# Mutating an antibody Fv against an XRE family regulator

The target is a DNA-binding XRE family transcriptional regulator from Bacteroidota.

Target sequence: MQKERYDTFLKTVGNNVRSIRIEKGLTMEALANEAEIEYRQLGRIERGEVNTTIVSLLKIANVLEVNVSTFLLS

Starting Fv, with heavy (HC) and light (LC) chains each numbered sequentially: VH: QVQLVQSGAEVKKPGSSVKVSCKASGYTFTSLVISWVRQAPGQGLEYLGYIQVKFGIINYNDKFKGRVTITADKSTSTAYMELSSLRSEDTAVYYCARGFLTIDGDRLSVWGQGTMVTVSS VL: DVVMTQSPLSLPVTLGQPASISCRSSQSLLFNGIPPLFYWFQQRPGQSPRRLIYKVSNRDSGVPDRFSGSGSGTDFTLKISRVEAEDVGVYYCMQLLEGSVTFGQGTKLEIK

Predicted structure:
Amino acid sequence: MQKERYDTFLKTVGNNVRSIRIEKGLTMEALANEAEIEYRQLGRIERGEVNTTIVSLLKIANVLEVNVSTFLLS
Amino acid sequence: QVQLVQSGAEVKKPGSSVKVSCKASGYTFTSLVISWVRQAPGQGLEYLGYIQVKFGIINYNDKFKGRVTITADKSTSTAYMELSSLRSEDTAVYYCARGFLTIDGDRLSVWGQGTMVTVSS
Amino acid sequence: DVVMTQSPLSLPVTLGQPASISCRSSQSLLFNGIPPLFYWFQQRPGQSPRRLIYKVSNRDSGVPDRFSGSGSGTDFTLKISRVEAEDVGVYYCMQLLEGSVTFGQGTKLEIK
Repeated sequence: MQKERYDTFLKTVGNNVRSIRIEKGLTMEALANEAEIEYRQLGRIERGEVNTTIVSLLKIANVLEVNVSTFLLS
Repeated sequence: QVQLVQSGAEVKKPGSSVKVSCKASGYTFTSLVISWVRQAPGQGLEYLGYIQVKFGIINYNDKFKGRVTITADKSTSTAYMELSSLRSEDTAVYYCARGFLTIDGDRLSVWGQGTMVTVSS
Repeated sequence: DVVMTQSPLSLPVTLGQPASISCRSSQSLLFNGIPPLFYWFQQRPGQSPRRLIYKVSNRDSGVPDRFSGSGSGTDFTLKISRVEAEDVGVYYCMQLLEGSVTFGQGTKLEIK
């Protein structure tokens, strides 16, 4: 239902964050520190386990040097 | 546009070290991930490690534990790979590359021309 | 450690015929059920490797549409719909899990 579609979207966003982080050669620890996001929260974001804020995604995108919209694409 | 130019071929004796350079041009060096891959004659590709230049994050293949050192010099836009305690099985072409770990925004995989390192007694 | 196993290791093909190369990982490469960072490279004789396919199925710029990639989990396939003379070379799969970069052994494609 509607919740299942939202969970799928959150997993897509999380996978994009994780994939780009790995391709950019950053550890979760380095990204969390540089983006000023708690390490465990970054983990939840990457696994799609949290409905994170747009600002959190912007902080991550700035560190990774990508447009935040890149995280929203499938 | 982006180019990776490597240092020239080297002949080394067992037990010595070799340091291969990889000069990047046509792009902002601190935005790069420079990876190192080798290929023994007639053999496949073998990953050595990478450096994320901006943050100085380095990843090594555990197979080479303690023998590989990867560095970067931002002032010359040059990455280096040093392999110590050389053996005959380290004879290979050594490549630097960017973009083989690329993201959607990096449209080109760029490899250096390769550096032949021969280890012989 | 993730081991990437290619088959066949040698692939003689008649010009104009299809070719198929398999790559199997020793563990699932999935993250949240979404295909991970998996790549195909081509190395023509005497040249540096060239990336063909990124993220399982996406062709790199300038790669002909006769090349296609597919797969999920542990099993991945590179297909060439009609082999041309310029396709001769060695093909490598590669995976990128966190902290790990692994190539397959290579598949040598030859025209017979």

All structures and effects on binding are computed predictions, untested by experiment.

## Step 1

HC Tyr50Asn + LC Leu37Lys replaces a ring resting on target Gly25 and a leucine lying against target Ser19, Ile22 and Glu23. The pair ranks far worse than the starting Fv, which remains the parent sequence. No reliable binding pose emerges, possibly because both mutations give up nonpolar packing.

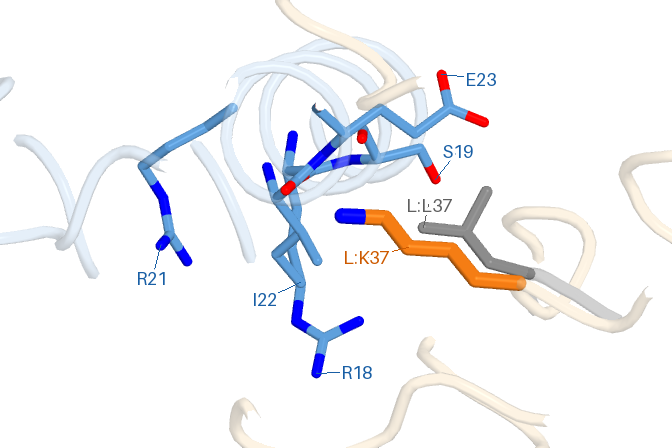
LC Leu37Lys overlaid on the parent pose near target Ser19, Ile22 and Glu23, with the old side chain gray, the new one orange and target residues blue. The close-ups each come from a single predicted structure, whose polar contacts are dashed; a bond that most other predictions lack is treated as absent in the text.

## Step 2

HC Gln52Glu alters a CDR-H2 residue that hydrogen-bonds to the backbone of target Lys24 and touches Gly25 and Leu26. This is expected to reduce affinity sharply. The complex becomes uncertain; glutamate keeps glutamine's shape, so the likely cause is its charge or its lack of a hydrogen-bond donor.

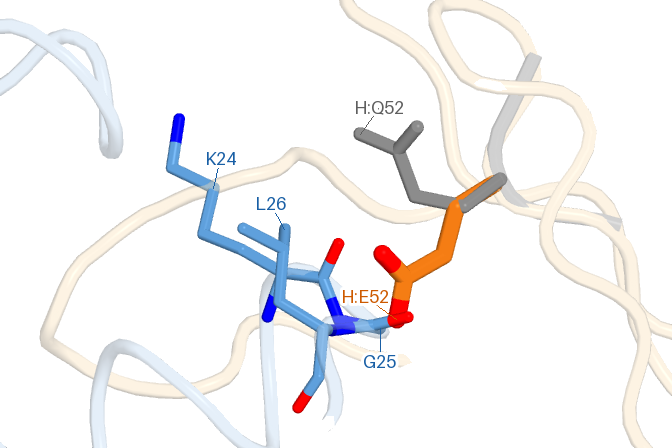
HC Gln52Glu overlaid on the parent pose beside target Lys24, Gly25 and Leu26.

## Step 3

In LC Lys55Pro + LC Leu96Phe, the original lysine grazes target Glu23, while the leucine sits against Ile22 and Glu23. The variant badly underperforms in silico and cannot be placed with confidence. Proline may distort CDR-L2, or phenylalanine may crowd the target helix.

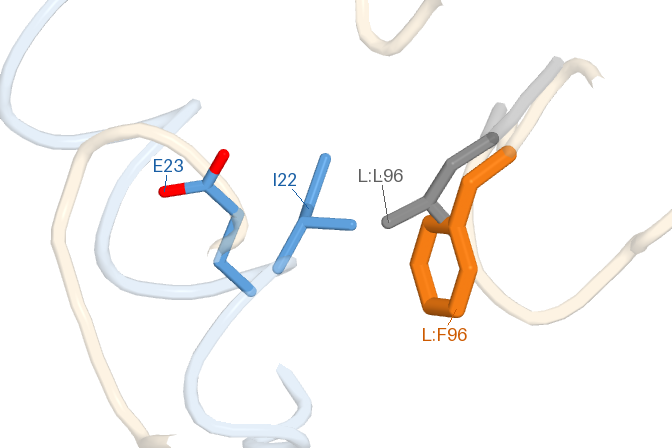
LC Leu96Phe on the parent pose, with target Ile22 and Glu23.

## Step 4

LC Leu37Lys + LC Glu98Gln changes the leucine on target Ser19, Ile22 and Glu23, and the CDR-L3 glutamate salt-bridged to target Arg21. The result is far inferior by the score. Its contacts are unresolved, but making the binder more positive near a target arginine is plausibly unfavorable.

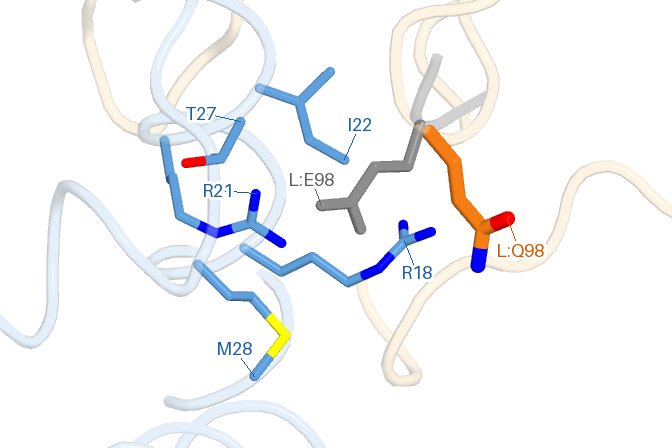
LC Glu98Gln on the parent pose, near target Arg18, Arg21 and Ile22.

## Step 5

LC Phe31Asn + LC Tyr39Ile removes two CDR-L1 rings: the first contacts target Asn15, Arg18, Glu46 and Arg47, and the second hydrogen-bonds to Glu23. A much weaker binder is expected. With no dependable pose, the lost aromatic surface and the lost hydroxyl are both possible causes.

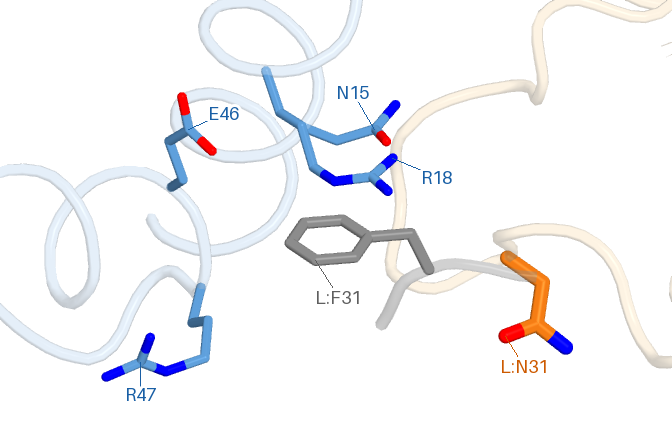
LC Phe31Asn on the parent pose, among target Asn15, Arg18, Glu46 and Arg47.

## Step 6

LC Leu37Val + LC Glu98Ala shortens both the leucine against target Ser19, Ile22 and Glu23 and the acid paired with Arg21. It ranks far below the parent sequence. The binding mode is unclear, though alanine cannot form a salt bridge and valine may not reach the helix.

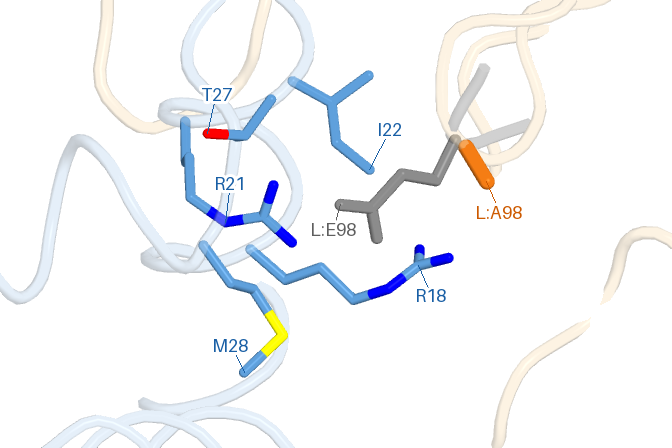
LC Glu98Ala overlaid on the parent pose near target Arg18 and Arg21.

## Step 7

LC Asn32Ser + LC Glu98Arg trims a residue touching target Lys11 and Arg47 and reverses the charge facing Arg21. Predicted affinity falls steeply, and no convincing complex forms. Repulsion between arginines is a reasonable guess, although the serine may contribute.

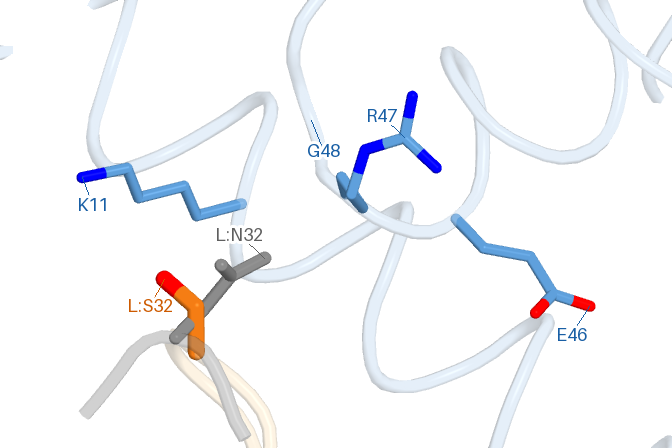
LC Asn32Ser on the parent pose, beside target Lys11, Glu46 and Arg47.

## Step 8

HC Ile103His + LC Glu98Gln replaces a CDR-H3 residue that just brushes target Val66, along with the partner of target Arg21. This combination underperforms heavily in silico, leaving the pose in doubt. It shares the loss of the acid with steps 4, 6 and 7, which implicates that charge without isolating it.

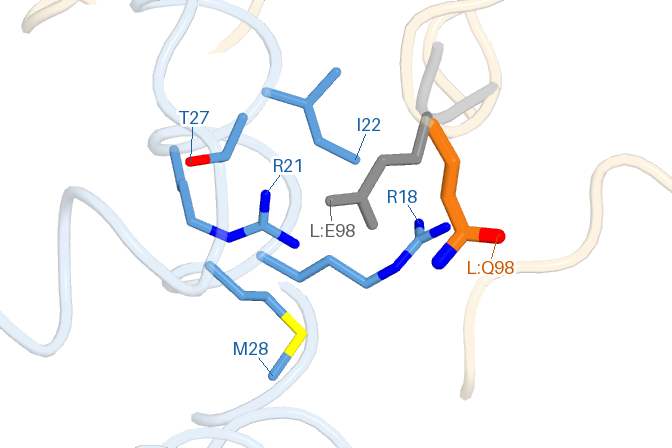
LC Glu98Gln superimposed on the parent pose, with target Arg18, Arg21 and Met28.

## Step 9

HC Val33Glu + LC Leu96Met exchanges a valine against target Lys24 and a leucine against Ile22 and Glu23. By the score, the variant is greatly inferior. No trustworthy pose shows the new acid pairing with target Lys24; burying a charge or losing leucine's branched shape could be costly.

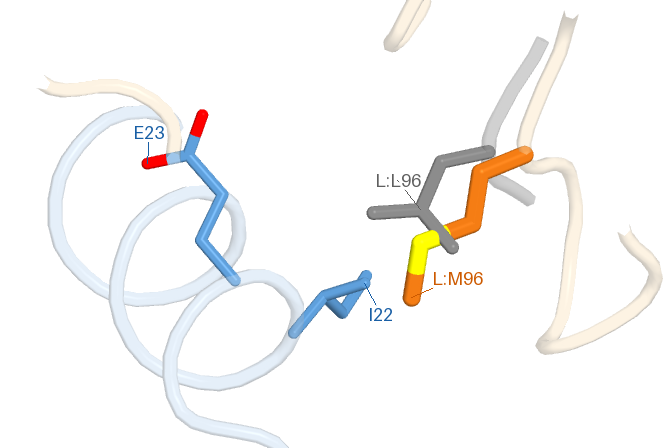
LC Leu96Met on the parent pose, next to target Ile22 and Glu23.

## Step 10

LC Phe31Leu + LC Asn32Phe changes the ring on target Asn15, Arg18, Glu46 and Arg47, and its neighbor on Lys11 and Arg47. The design is expected to be a far weaker binder. Its placement is unreliable, perhaps because this patch cannot accommodate the ring one position along.

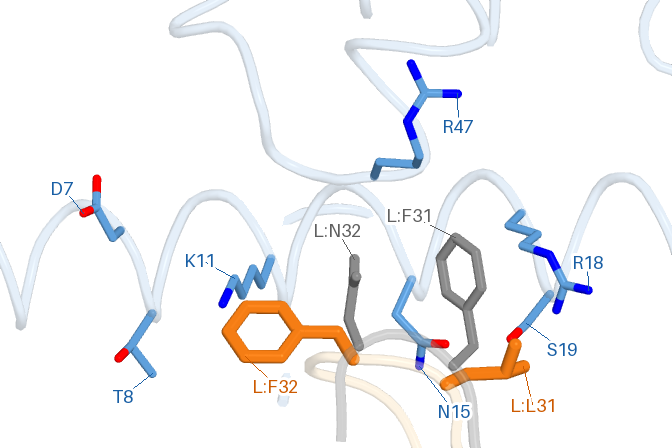
LC Phe31Leu + LC Asn32Phe on the parent pose, near target Lys11, Asn15, Arg18 and Arg47.

## Step 11

HC Tyr50Phe + LC Glu98Asp takes the hydroxyl off the ring on target Gly25 and shortens the acid bridging to Arg21. The variant ranks about level with the parent sequence and is not kept. Both contacts survive, and HC Leu101 now touches target Glu23. Here a ring and a negative charge appear sufficient.

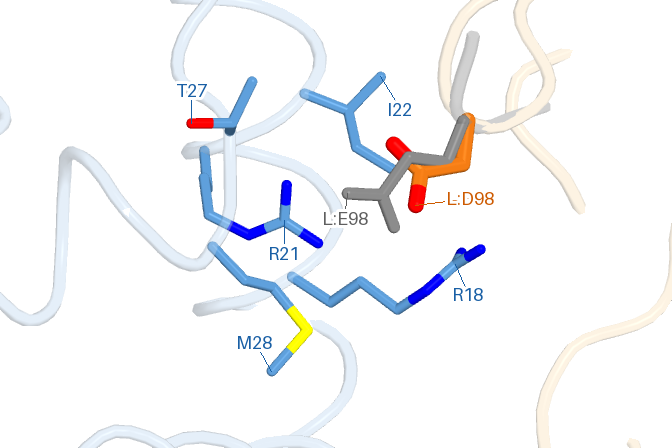
LC Glu98Asp with target Arg18, Arg21 and Ile22.

## Step 12

HC Leu101Phe enlarges a CDR-H3 residue that has no consistent target contact in the parent sequence. The mutation is expected to enhance affinity and is carried forward. The new ring lies against target Glu23, probably spanning a gap that leucine fills poorly.

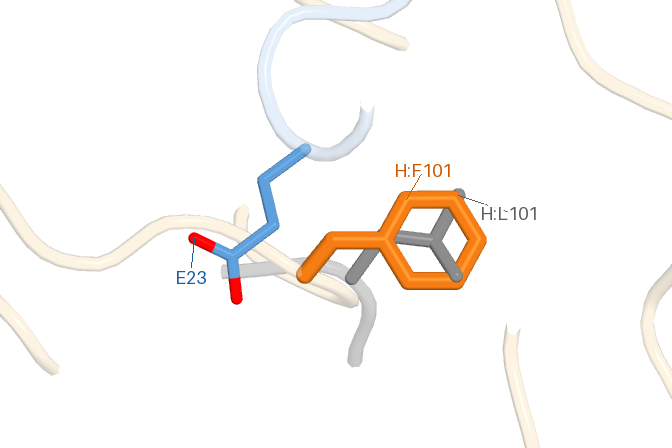
HC Leu101Phe beside target Glu23.

## Step 13

LC Leu37Phe enlarges the side chain facing target Ser19, Ile22 and Glu23. It ranks far worse than the new parent sequence and yields no credible pose. Together with the paired lysine and valine variants, this suggests a site suited to a nonpolar residue of leucine's size.

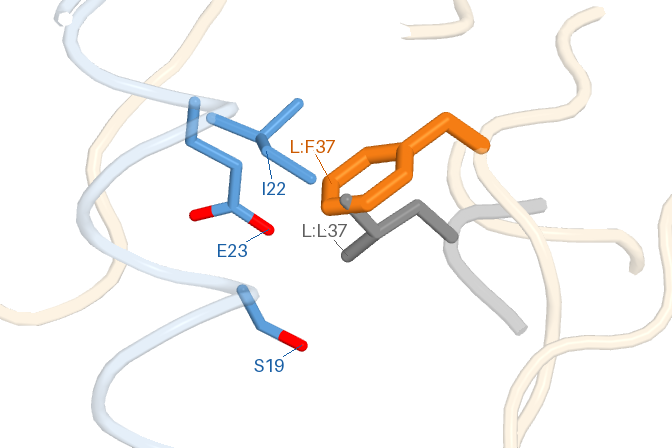
LC Leu37Phe overlaid on the parent pose at target Ser19, Ile22 and Glu23.

## Step 14

HC Gln52Asn + LC Pro35Asn shortens the amide currently resting on target Gly25 and Leu26 and replaces a proline skimming Asn15. The pair outperforms in silico and becomes the parent sequence.

HC Asn52 hydrogen-bonds to the target Lys24 backbone, while LC Asn35 makes no lasting contact. LC Asn32 trades a backbone hydrogen bond at target Arg47 for one at Lys11, and HC Tyr50 loses one to target Gly25. The shorter amide may fit better, or removing proline may let CDR-L1 settle.

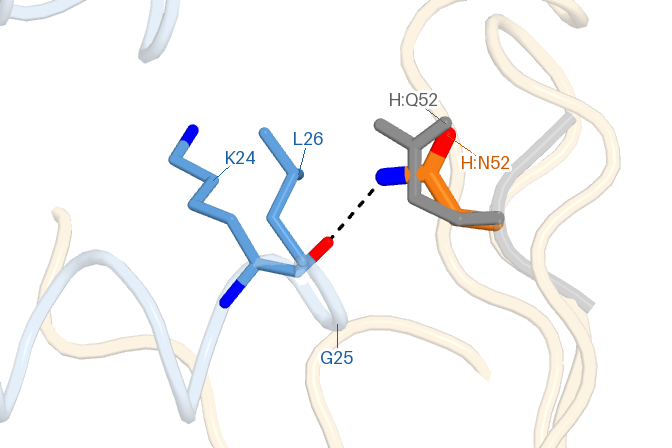
HC Gln52Asn with target Lys24, Gly25 and Leu26.

## Step 15

HC Ile58Thr + HC Phe100Leu changes residues in CDR-H2 and CDR-H3, neither in regular contact with the target. The variant is superior by the score, and both mutations are kept.

Neither new residue engages the target. Elsewhere, HC Arg107 gains a salt bridge to target Glu23 and HC Lys54 settles against target Glu65, though HC Asp104 brings a like charge near target Glu23. Packing is lost between HC Ile57 and target Leu26, HC Ile103 and target Glu23, and LC Phe31 and target Asn15. These mixed changes do not clearly explain the gain.

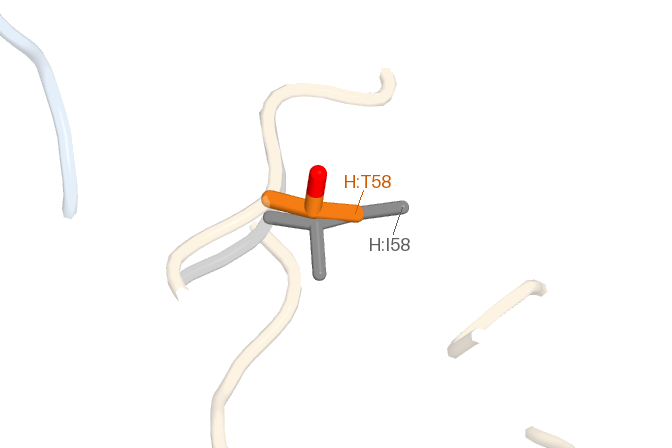
HC Ile58Thr, with no target residue near enough to draw.

## Step 16

HC Thr102Asp + LC Asn32Arg replaces a threonine against target Glu23 and an asparagine that touches Lys11 and Arg47 and hydrogen-bonds to the Lys11 and Glu46 backbones. A large drop in affinity is expected.

HC Asp102 scarcely reaches target Glu23, and LC Arg32 lies against target Arg47 without those hydrogen bonds. Target Glu23 gains a salt bridge to LC Lys55 but loses its bonds to HC Ile103 and HC Arg107. Each mutation puts like charges together, so either could be responsible.

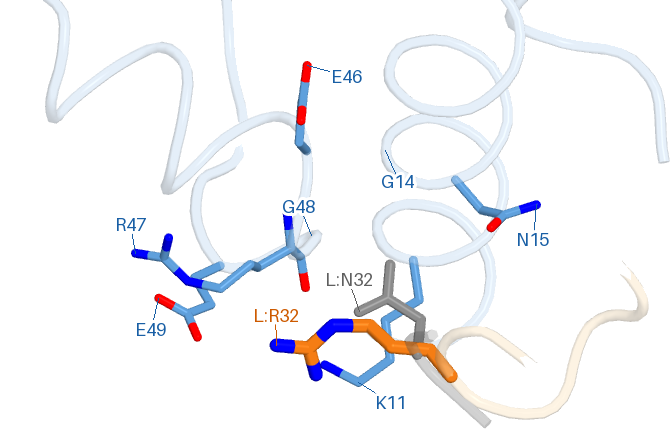
LC Asn32Arg among target Lys11, Glu46 and Arg47.

## Step 17

HC Asn52Tyr + LC Glu98Phe puts rings in place of the amide bonded to the target Lys24 backbone and the acid now bridging Arg18 and Arg21. The design ranks far worse. It docks differently, with HC Tyr52 disengaged and LC Phe98 against target Thr8 and Phe9, its backbone hydrogen-bonded to Thr12. Losing the polar anchors probably destabilizes the earlier pose.

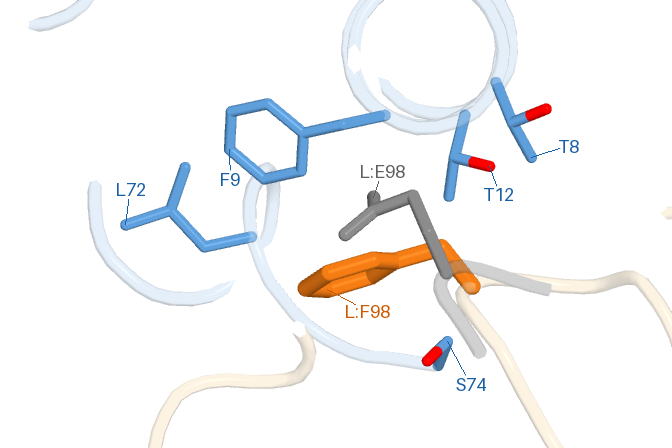
LC Glu98Phe near target Thr8, Phe9 and Thr12, with the parent binder overlaid on the new pose.

## Step 18

HC Thr102Ser removes a methyl group from a residue lying against target Glu23. Predicted affinity is essentially unchanged, so the parent sequence stays. Serine hydrogen-bonds to target Glu23, LC Phe31 regains target Asn15, and like-charge contacts at HC Asp104 and HC Arg107 disappear. These gains may merely offset the lost threonine packing.

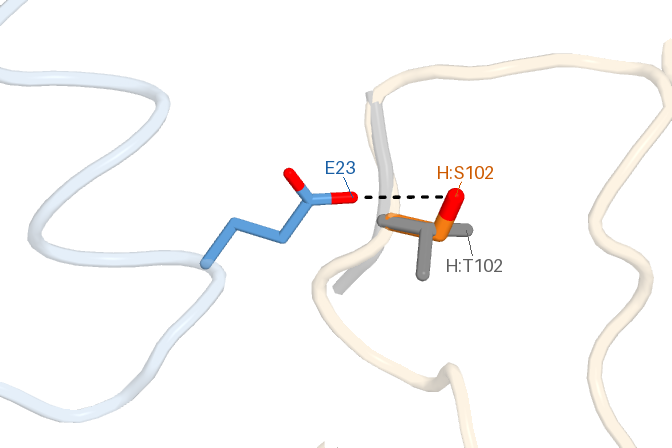
HC Thr102Ser beside target Glu23.

## Final design and what the predictions favor

The best design comes from step 15 and carries HC Gln52Asn + HC Ile58Thr + HC Phe100Leu + HC Leu101Phe + LC Pro35Asn. It ranks far better than the start, with a moderately confident modeled interface.

Final sequence: VH: QVQLVQSGAEVKKPGSSVKVSCKASGYTFTSLVISWVRQAPGQGLEYLGYINVKFGITNYNDKFKGRVTITADKSTSTAYMELSSLRSEDTAVYYCARGLFTIDGDRLSVWGQGTMVTVSS VL: DVVMTQSPLSLPVTLGQPASISCRSSQSLLFNGINPLFYWFQQRPGQSPRRLIYKVSNRDSGVPDRFSGSGSGTDFTLKISRVEAEDVGVYYCMQLLEGSVTFGQGTKLEIK

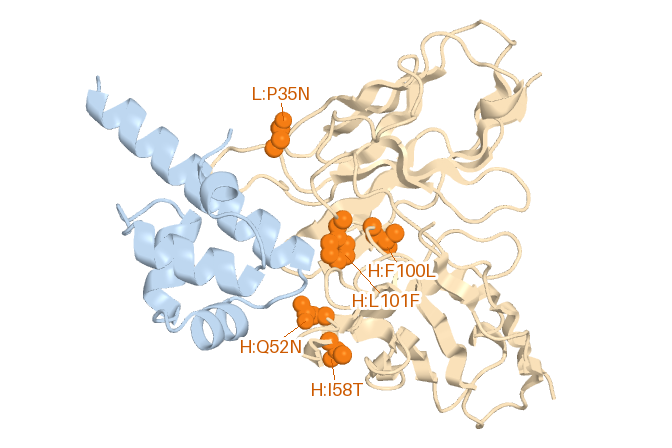
The whole final complex, with the target pale blue, the binder pale orange and mutated side chains as orange spheres.

On the heavy chain, the predictions favor an aromatic residue at 101 against target Ile22 and Glu23, the only improvement traced to a single mutation. They also favor a neutral amide at HC 52 for the target Lys24 backbone, and accept tyrosine or phenylalanine at HC 50 and threonine or serine at HC 102. HC Phe55 covers target Leu26, Glu34 and Val63, while HC Lys54 and HC Arg107 pair with target Glu65 and Glu23, respectively.

On the light chain, they favor an acid at 98 for target Arg18 and Arg21, leucines at LC 37 and LC 96 around target Ile22, and LC Phe31 and LC Asn32 beside target Arg47, although most of this evidence comes from paired mutations. The changes to avoid, by these predictions, are an acid at HC 52, extra bulk at LC 37, loss of the LC 98 charge, and new like charges facing target Glu23 or Arg47.